# Fitting a nanobody to the helical face of a PqqD family protein

The site on this PqqD family protein from Arenicella mixes exposed hydrocarbon with acidic and amide side chains, spread over several helices and the edge of a strand. The chemical problem is to cover the nonpolar surface without leaving the nearby polar groups cut off from both water and hydrogen-bond partners.

Target sequence: MDTSKRYQQAPDCLLEDMDGDLLLYNPATATTLQLNGPSAIIWQLLNEQHSVAEIIAALQEAYPDQAAQIETDVLQAVSDFVAQSVIEVVPPEAVTSG

Starting nanobody (VHH) sequence: QVKLEESGGGLVQAGRSLRLSCAASEHTDSGSIMGWFRQAPGKERESVAVILSTGSSTSYADSVKGRFTISRDNAKKTLYLQMNSLKPEDTAVYYCAAFYYDRSRFVSWGQGTQVTVSS

Backbone model:
């Protein structure tokens, strides 16, 4: 995976807590995706102007005891979220230096 | 388990501002990622904003972008939500949340604070 790419949440997706289950709903596709704690955190951060590599680094700083697992989890979560159409790649021209 | 205590809720007129606070009740880390959720009557609890421990990365629900600002003071172990330009649809119980990077779905919730926005 090219970790220099940036992603953003697809429009109007909602992260909801339904009786202790974290559910991500995409109204455009009428799909529901159940997330665990790590994947819910990762999805919430994909609404930033940071690359996948920067998200990995930020999570490793925030959760140092999980650093090796975080890289694997982020790469897997991004792949799954793209496949489920809940995130979109940010076009290169939306990323500007400075 | 960390205990989270929200404060700052109340009744406010539309267009006004309100600032919520969330403090840990014990000297323990509340988690490295914190956020605010809200639950309006008859709806599920939904994410409002999230912030990493460094304060440099934030994320907001589309419905509050540009109006709400999440921040934290790690020395005081306190999370804040500045809510500007409040609308009646912002009426909800607001919950502080602390996230743990754990596959067993660890989110710690506060007791909630009521925010009511009158038109």

All structures and binding effects described here are computed predictions, not measurements. Residues are numbered sequentially along each chain, not by an antibody scheme.

In the starting model, the binder's framework makes backbone hydrogen bonds to target Leu15 and Asp17, while its three variable loops, CDR1 to CDR3, lie across the helices. Each variant is compared with the parent sequence, the best design so far, and its replacements carry forward only where stated.

## CDR1 and CDR3 around target Ile41 and Tyr63

I33K, in CDR1, gives a large predicted loss of affinity. Binder Ile33 rests against target Ile41 and Tyr63, whereas the lysine variant cannot be placed reliably on the target. A plausible reason is the cost of stripping water from a charge beside these largely nonpolar side chains.

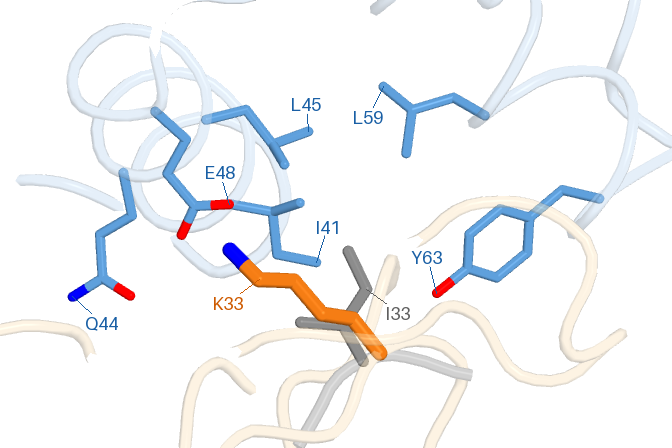
I33K is shown near target Ile41 and Tyr63, with the old side chain gray, the new one orange and target residues blue. Each close-up shows one of several predicted models, with close polar atoms joined by dashes; the text goes by what most predictions agree on, which may be fewer bonds.

With F106P in CDR3, predicted affinity rises. Binder Phe106 has no consistent target contact, and the proline only grazes target Gly20. Elsewhere, binder Gly31 gains a backbone hydrogen bond to target Tyr63. Proline restricts backbone rotation, so the benefit may come through loop shape. F106P enters the parent sequence.

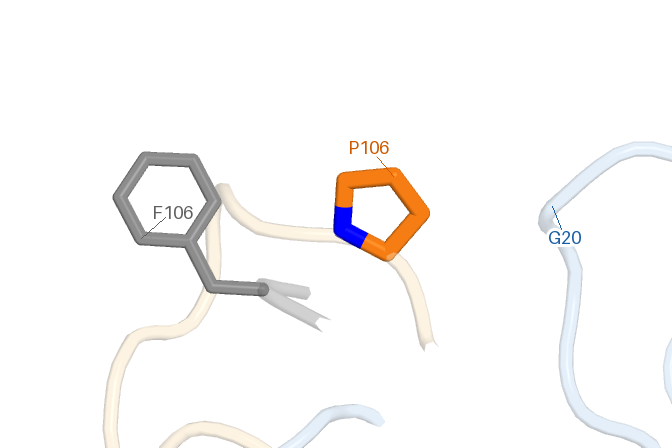
F106P is shown beside target Gly20.

The variant G31S+D102G is predicted to bind more weakly. In CDR1, Ser31 hydrogen-bonds to the backbone of target Ala62, but the bond to Tyr63 disappears. In CDR3, Gly102 keeps only a glancing contact with target Pro38, and binder Arg103 stops packing there. Either the exchanged bond or a more flexible CDR3 could be responsible.

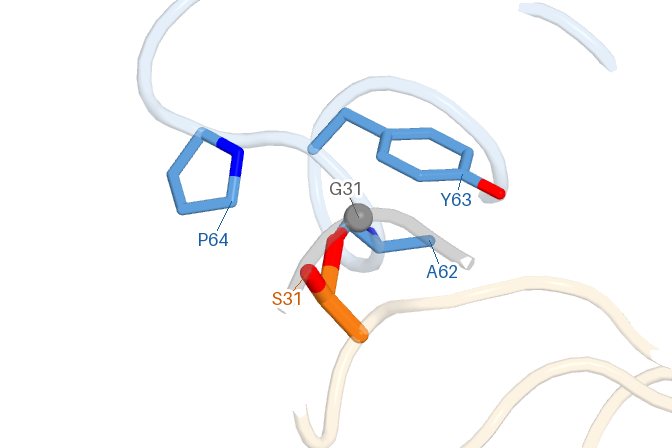
G31S is shown with target Ala62, Tyr63 and Pro64, with the old binder laid onto the new pose.

For G31Y+Y101K+D102Y, predicted affinity falls sharply. In the parent sequence, Tyr101 of CDR3 lies among target Pro38, Ile41, Tyr63 and Ile70 and hydrogen-bonds to Asp73. The variant has no dependable bound model. Lysine seems poorly suited to that pocket, although the added tyrosines may also interfere.

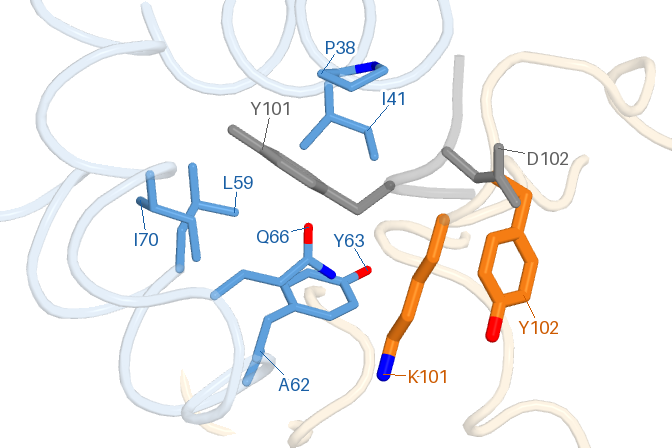
Y101K and D102Y are shown near target Pro38, Tyr63 and Ile70, with the variant laid onto the earlier design's pose.

F99L, in CDR3, leaves predicted affinity about the same. Binder Phe99 touches target Ala40, Ile41 and Gln44, while leucine reaches only Ile41. The ring's extra reach apparently adds little. The parent sequence keeps phenylalanine at this step.

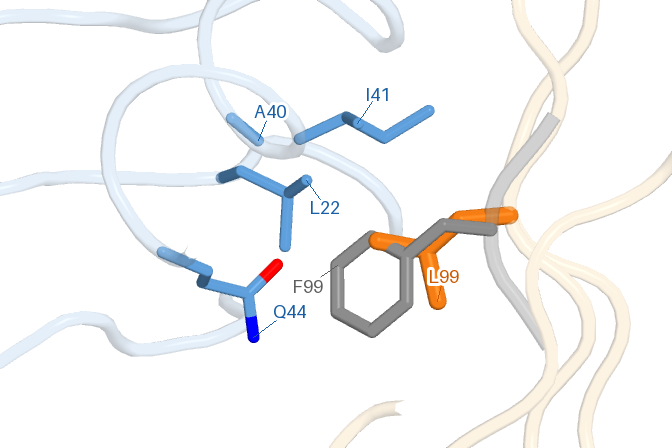
F99L is shown with target Leu22, Ala40, Ile41 and Gln44.

## CDR2 and its neighbouring loops on the helices

I33A+S57I brings a predicted gain. In CDR2, Ser57 only skims target His50 and Ala58, whereas isoleucine fits against both and extends to Leu45 and Ile55. Binder Ala33 still touches target Ile41 and adds a backbone hydrogen bond to Tyr63. Covering more nonpolar surface is an attractive explanation, but the two contributions cannot be separated. Both replacements are kept.

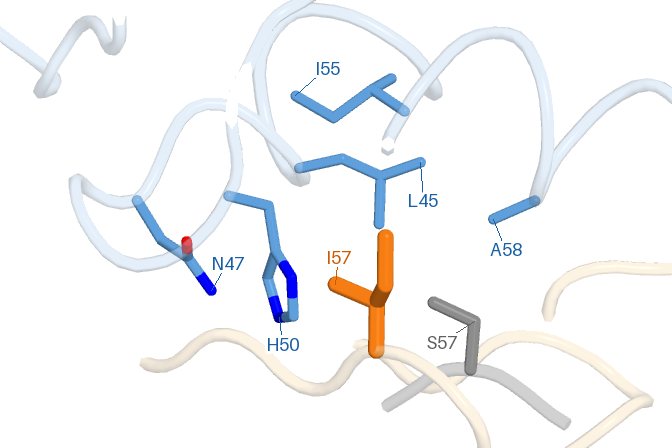
S57I is shown among target Leu45, His50, Ile55 and Ala58.

Predicted affinity increases with S53P+F99L. Binder Ser53 scarcely reaches target Ala62, but the proline ring lies against Ala62 and Tyr63 and may also stiffen CDR2. Binder Leu99 retains target Ile41 and gives up Leu22. The earlier neutral result for F99L suggests that proline supplies the benefit, though that comparison uses a different parent sequence. Both replacements carry forward.

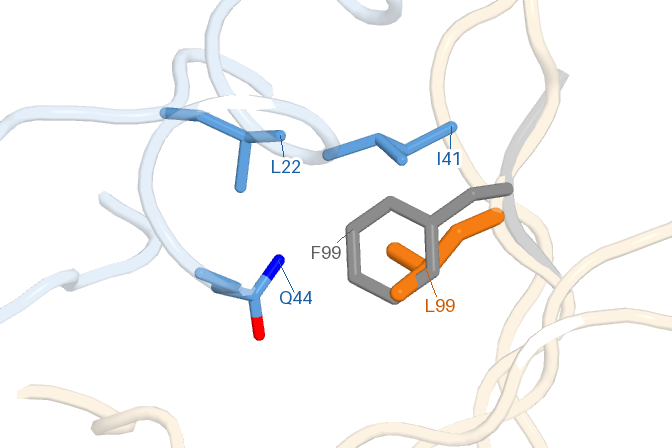
F99L is shown near target Leu22, Ile41 and Gln44.

S104T makes no appreciable difference to predicted affinity. Neither serine nor threonine at this CDR3 position holds a contact with the target, so the added methyl group probably has nothing to cover.

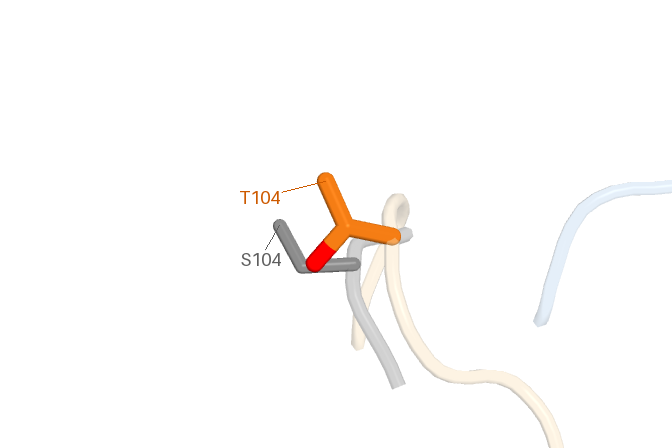
S104T is shown with no target residue close enough to be drawn.

With S32T in CDR1, predicted affinity is essentially unchanged. Both side chains merely brush target Tyr63, and these two small alcohols seem interchangeable here.

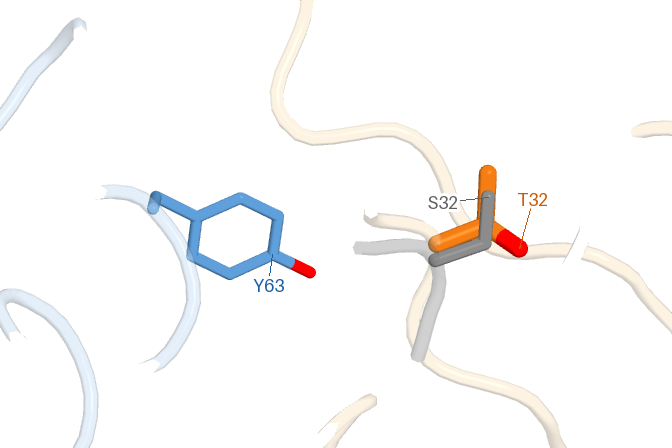
S32T is shown beside target Tyr63.

I57K+L99V produces a predicted loss. Binder Lys57 still meets target His50 and Ala58 but loses Leu45 and Ile55. Binder Val99 keeps target Ile41 and adds Gly37. A flexible, charged chain probably covers the aliphatic patch less well than branched isoleucine, although valine may share the cost.

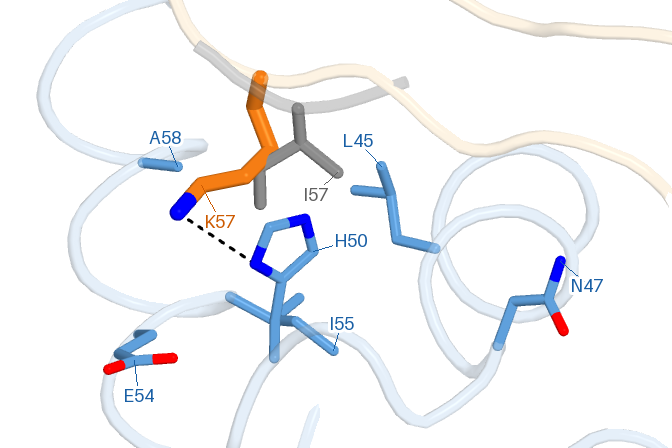
I57K is shown with target Leu45, His50, Ile55 and Ala58.

## The CDR3 pocket and the CDR2 patch

S56M+L99W+Y101M is predicted to bind far more weakly. Binder Met56 gains target Glu61, and Trp99 spreads across target Ala40, Ile41 and Gln44. Binder Met101 keeps tyrosine's nonpolar partners but loses target Gln66 and the hydrogen bond to Asp73. Binder Ile57 also leaves target Leu45, and framework contacts shift. The new side chains may alter how the whole nanobody sits, so added local contact need not mean a better fit.

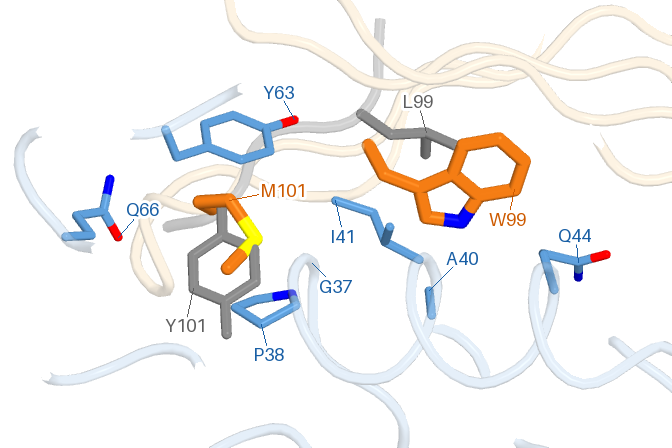
Y101M and L99W are shown near target Pro38, Ile41, Gln44 and Tyr63.

Predicted affinity decreases for I57Y+Y101I+D102N. Despite its size, binder Tyr57 misses target Leu45 and Ile55. Binder Ile101 retains only Pro38 and Tyr63 of the target pocket, and Asn102 loses the faint contacts that aspartate makes. The pattern suggests that shape matters as well as hydrophobicity, since the ring and the branched chain each reach less in the other's place.

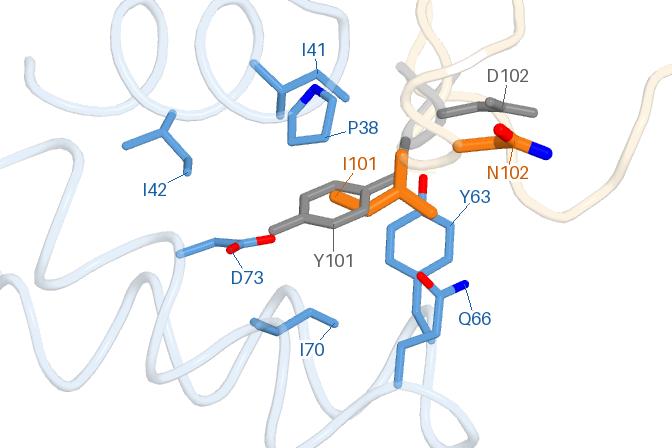
Y101I and D102N are shown with target Pro38, Tyr63, Ile70 and Asp73.

I57Q+Y100H+Y101M gives a predicted loss. Binder Gln57 hydrogen-bonds to target His50 but gives up Leu45 and Ile55. Binder His100, like the tyrosine it replaces, only skirts the target, while Met101 loses target Gln66, Ile70 and Asp73. The new hydrogen bond apparently cannot make up for thinner packing in both loops.

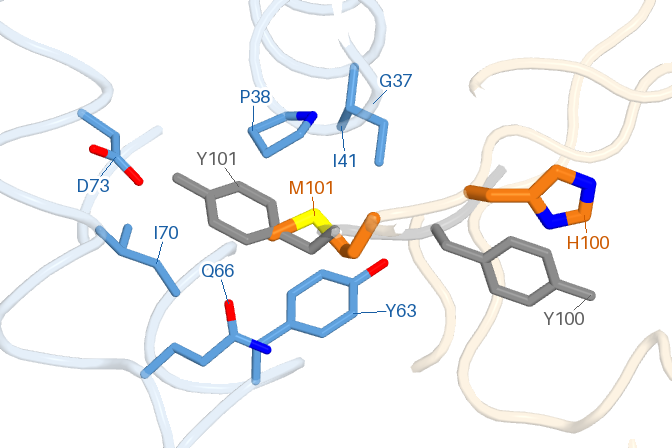
Y101M and Y100H are shown near target Gly37, Pro38, Ile41 and Tyr63.

With G31F+S59Y+L99M, predicted affinity falls. Binder Phe31 preserves the backbone bond to target Tyr63, and Met99 stays against target Ile41. In CDR2, Tyr59 loses serine's hydrogen bond to the backbone of target Gln44 and lies against Asn47 and Gln49. Nearby, binder Thr58 loses its backbone bond to target Asn47, and binder Ile57 separates from target Leu45. Bulk at position 59 may be displacing this stretch of the loop.

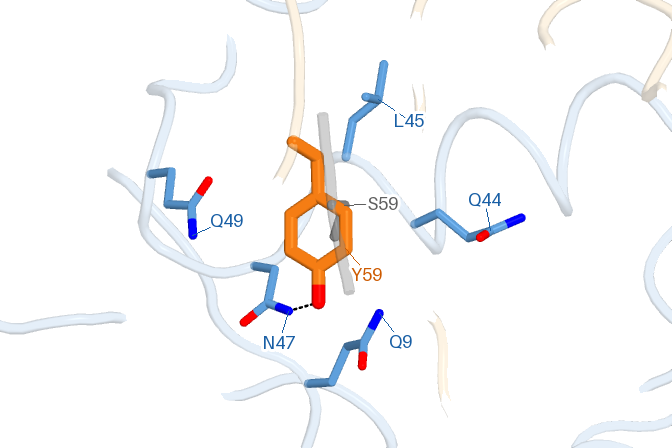
S59Y is shown with target Gln44, Asn47 and Gln49.

The variant A33L+I57H+S59L is predicted to bind more weakly. Binder Leu33 adds contact with target Ile41, but His57 keeps only target Ala58. Binder Leu59 touches target Leu45 and Asn47, while the hydrogen bonds from binder positions 58 and 59 disappear. Disturbed CDR2 packing is a reasonable explanation, though no single replacement is isolated.

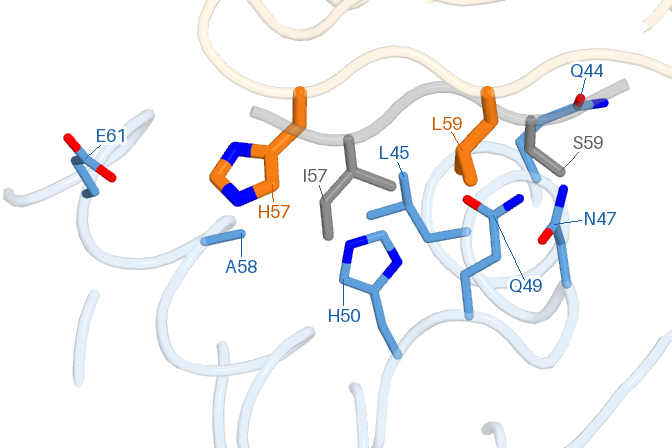
I57H and S59L are shown near target Leu45, Asn47, His50 and Ala58.

Y101F leaves predicted affinity roughly level. Phenylalanine cannot make tyrosine's hydrogen bond to target Asp73, but it keeps target Pro38, Ile41, Tyr63 and Ile70, adds Ile42 and Leu59, and forms a backbone bond to Gln66. The hydroxyl therefore seems dispensable, perhaps because the new contacts compensate. Tyrosine stays in the parent sequence.

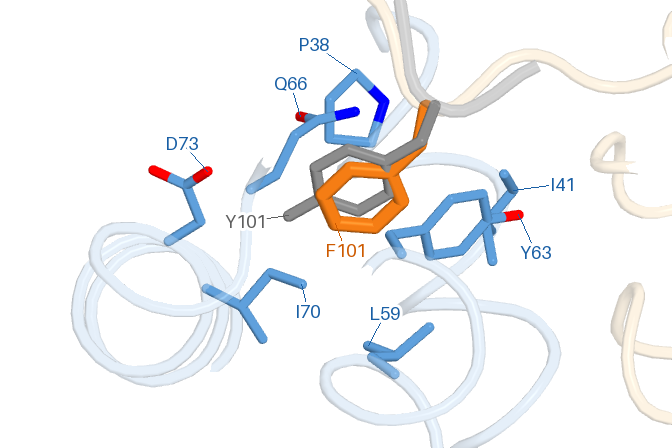
Y101F is shown among target Pro38, Ile41, Tyr63, Ile70 and Asp73.

Y101P causes a large predicted loss. Of the target pocket that tyrosine fills, proline touches only Tyr63. Its short ring folds back onto the backbone, probably leaving the pocket empty and perhaps distorting CDR3. Set beside Y101F, this suggests that filling the pocket matters more than bonding to target Asp73.

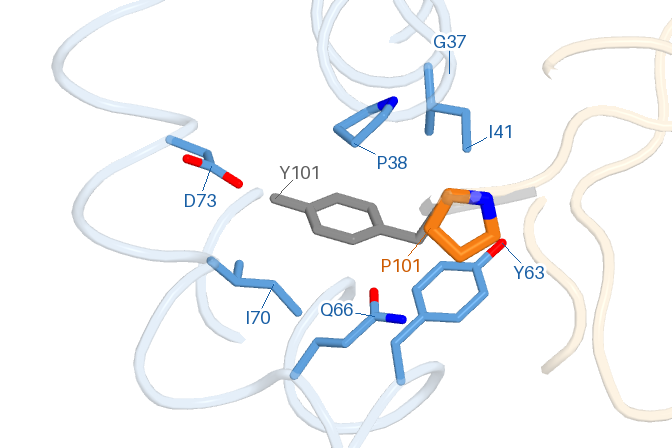
Y101P is shown with target Pro38, Tyr63, Ile70 and Asp73.

D29S+S59G+S104T is predicted to bind more tightly. Binder positions 29 and 104 have no lasting target contact before or after. Binder Gly59 gives up the hydrogen bond to target Gln44 and only grazes Gln44, Leu45 and Asn47. Framework Arg45 regains a salt bridge to target Asp17 that is also present in the starting model.

The local contacts do not explain the result. Glycine may ease the fit of CDR2, or removing binder Asp29 may reduce repulsion from this acidic target, while S104T alone is neutral. All three replacements are kept.

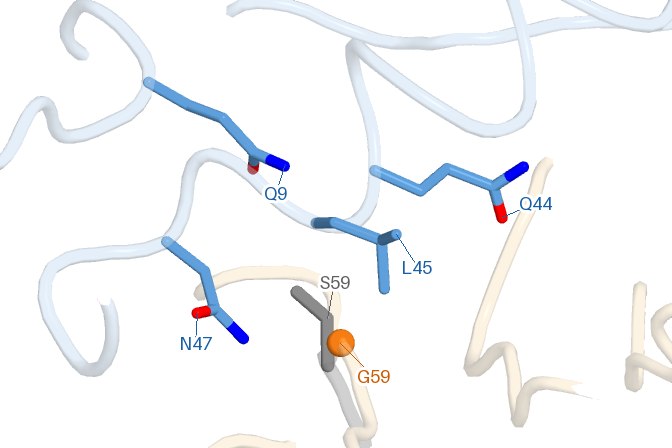
S59G is shown near target Gln44, Leu45 and Asn47.

## The whole interface

The best design overall carries D29S+I33A+S53P+S57I+S59G+F99L+S104T+F106P. It shows a large predicted gain over the starting nanobody, and its interface is modelled with confidence.

Final sequence: QVKLEESGGGLVQAGRSLRLSCAASEHTSSGSAMGWFRQAPGKERESVAVILPTGSITGYADSVKGRFTISRDNAKKTLYLQMNSLKPEDTAVYYCAALYYDRTRPVSWGQGTQVTVSS

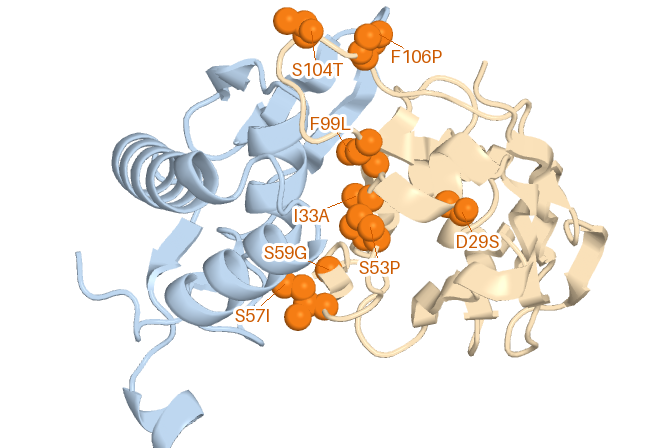
The final complex is shown with the target pale blue, the binder pale orange and the side chains that differ from the start as orange spheres.

The predictions favor a binder with two main nonpolar anchors. One is an aromatic ring at binder position 101, either tyrosine or phenylalanine, among target Pro38, Tyr63 and Ile70. The other is the CDR2 surface formed by Leu52, Pro53 and Ile57, which covers target Leu45, Ile55, Ala58 and Ala62. Of the residues tried at position 57, only isoleucine reaches Leu45 and Ile55 on the target, although every change there comes with other replacements. Framework Arg45 and Ser47, never varied, hold the target's strand edge through backbone hydrogen bonds.

Around these anchors, the favored binder has alanine at 33, glycine at 31, glycine or serine at 59, leucine or phenylalanine at 99, and proline at 106, where it probably shapes the loop. The predictions argue against lysine at 33 and against removing the aromatic ring at 101. Less directly, they also discourage polar or aromatic substitutes for Ile57 and bulky side chains at 59.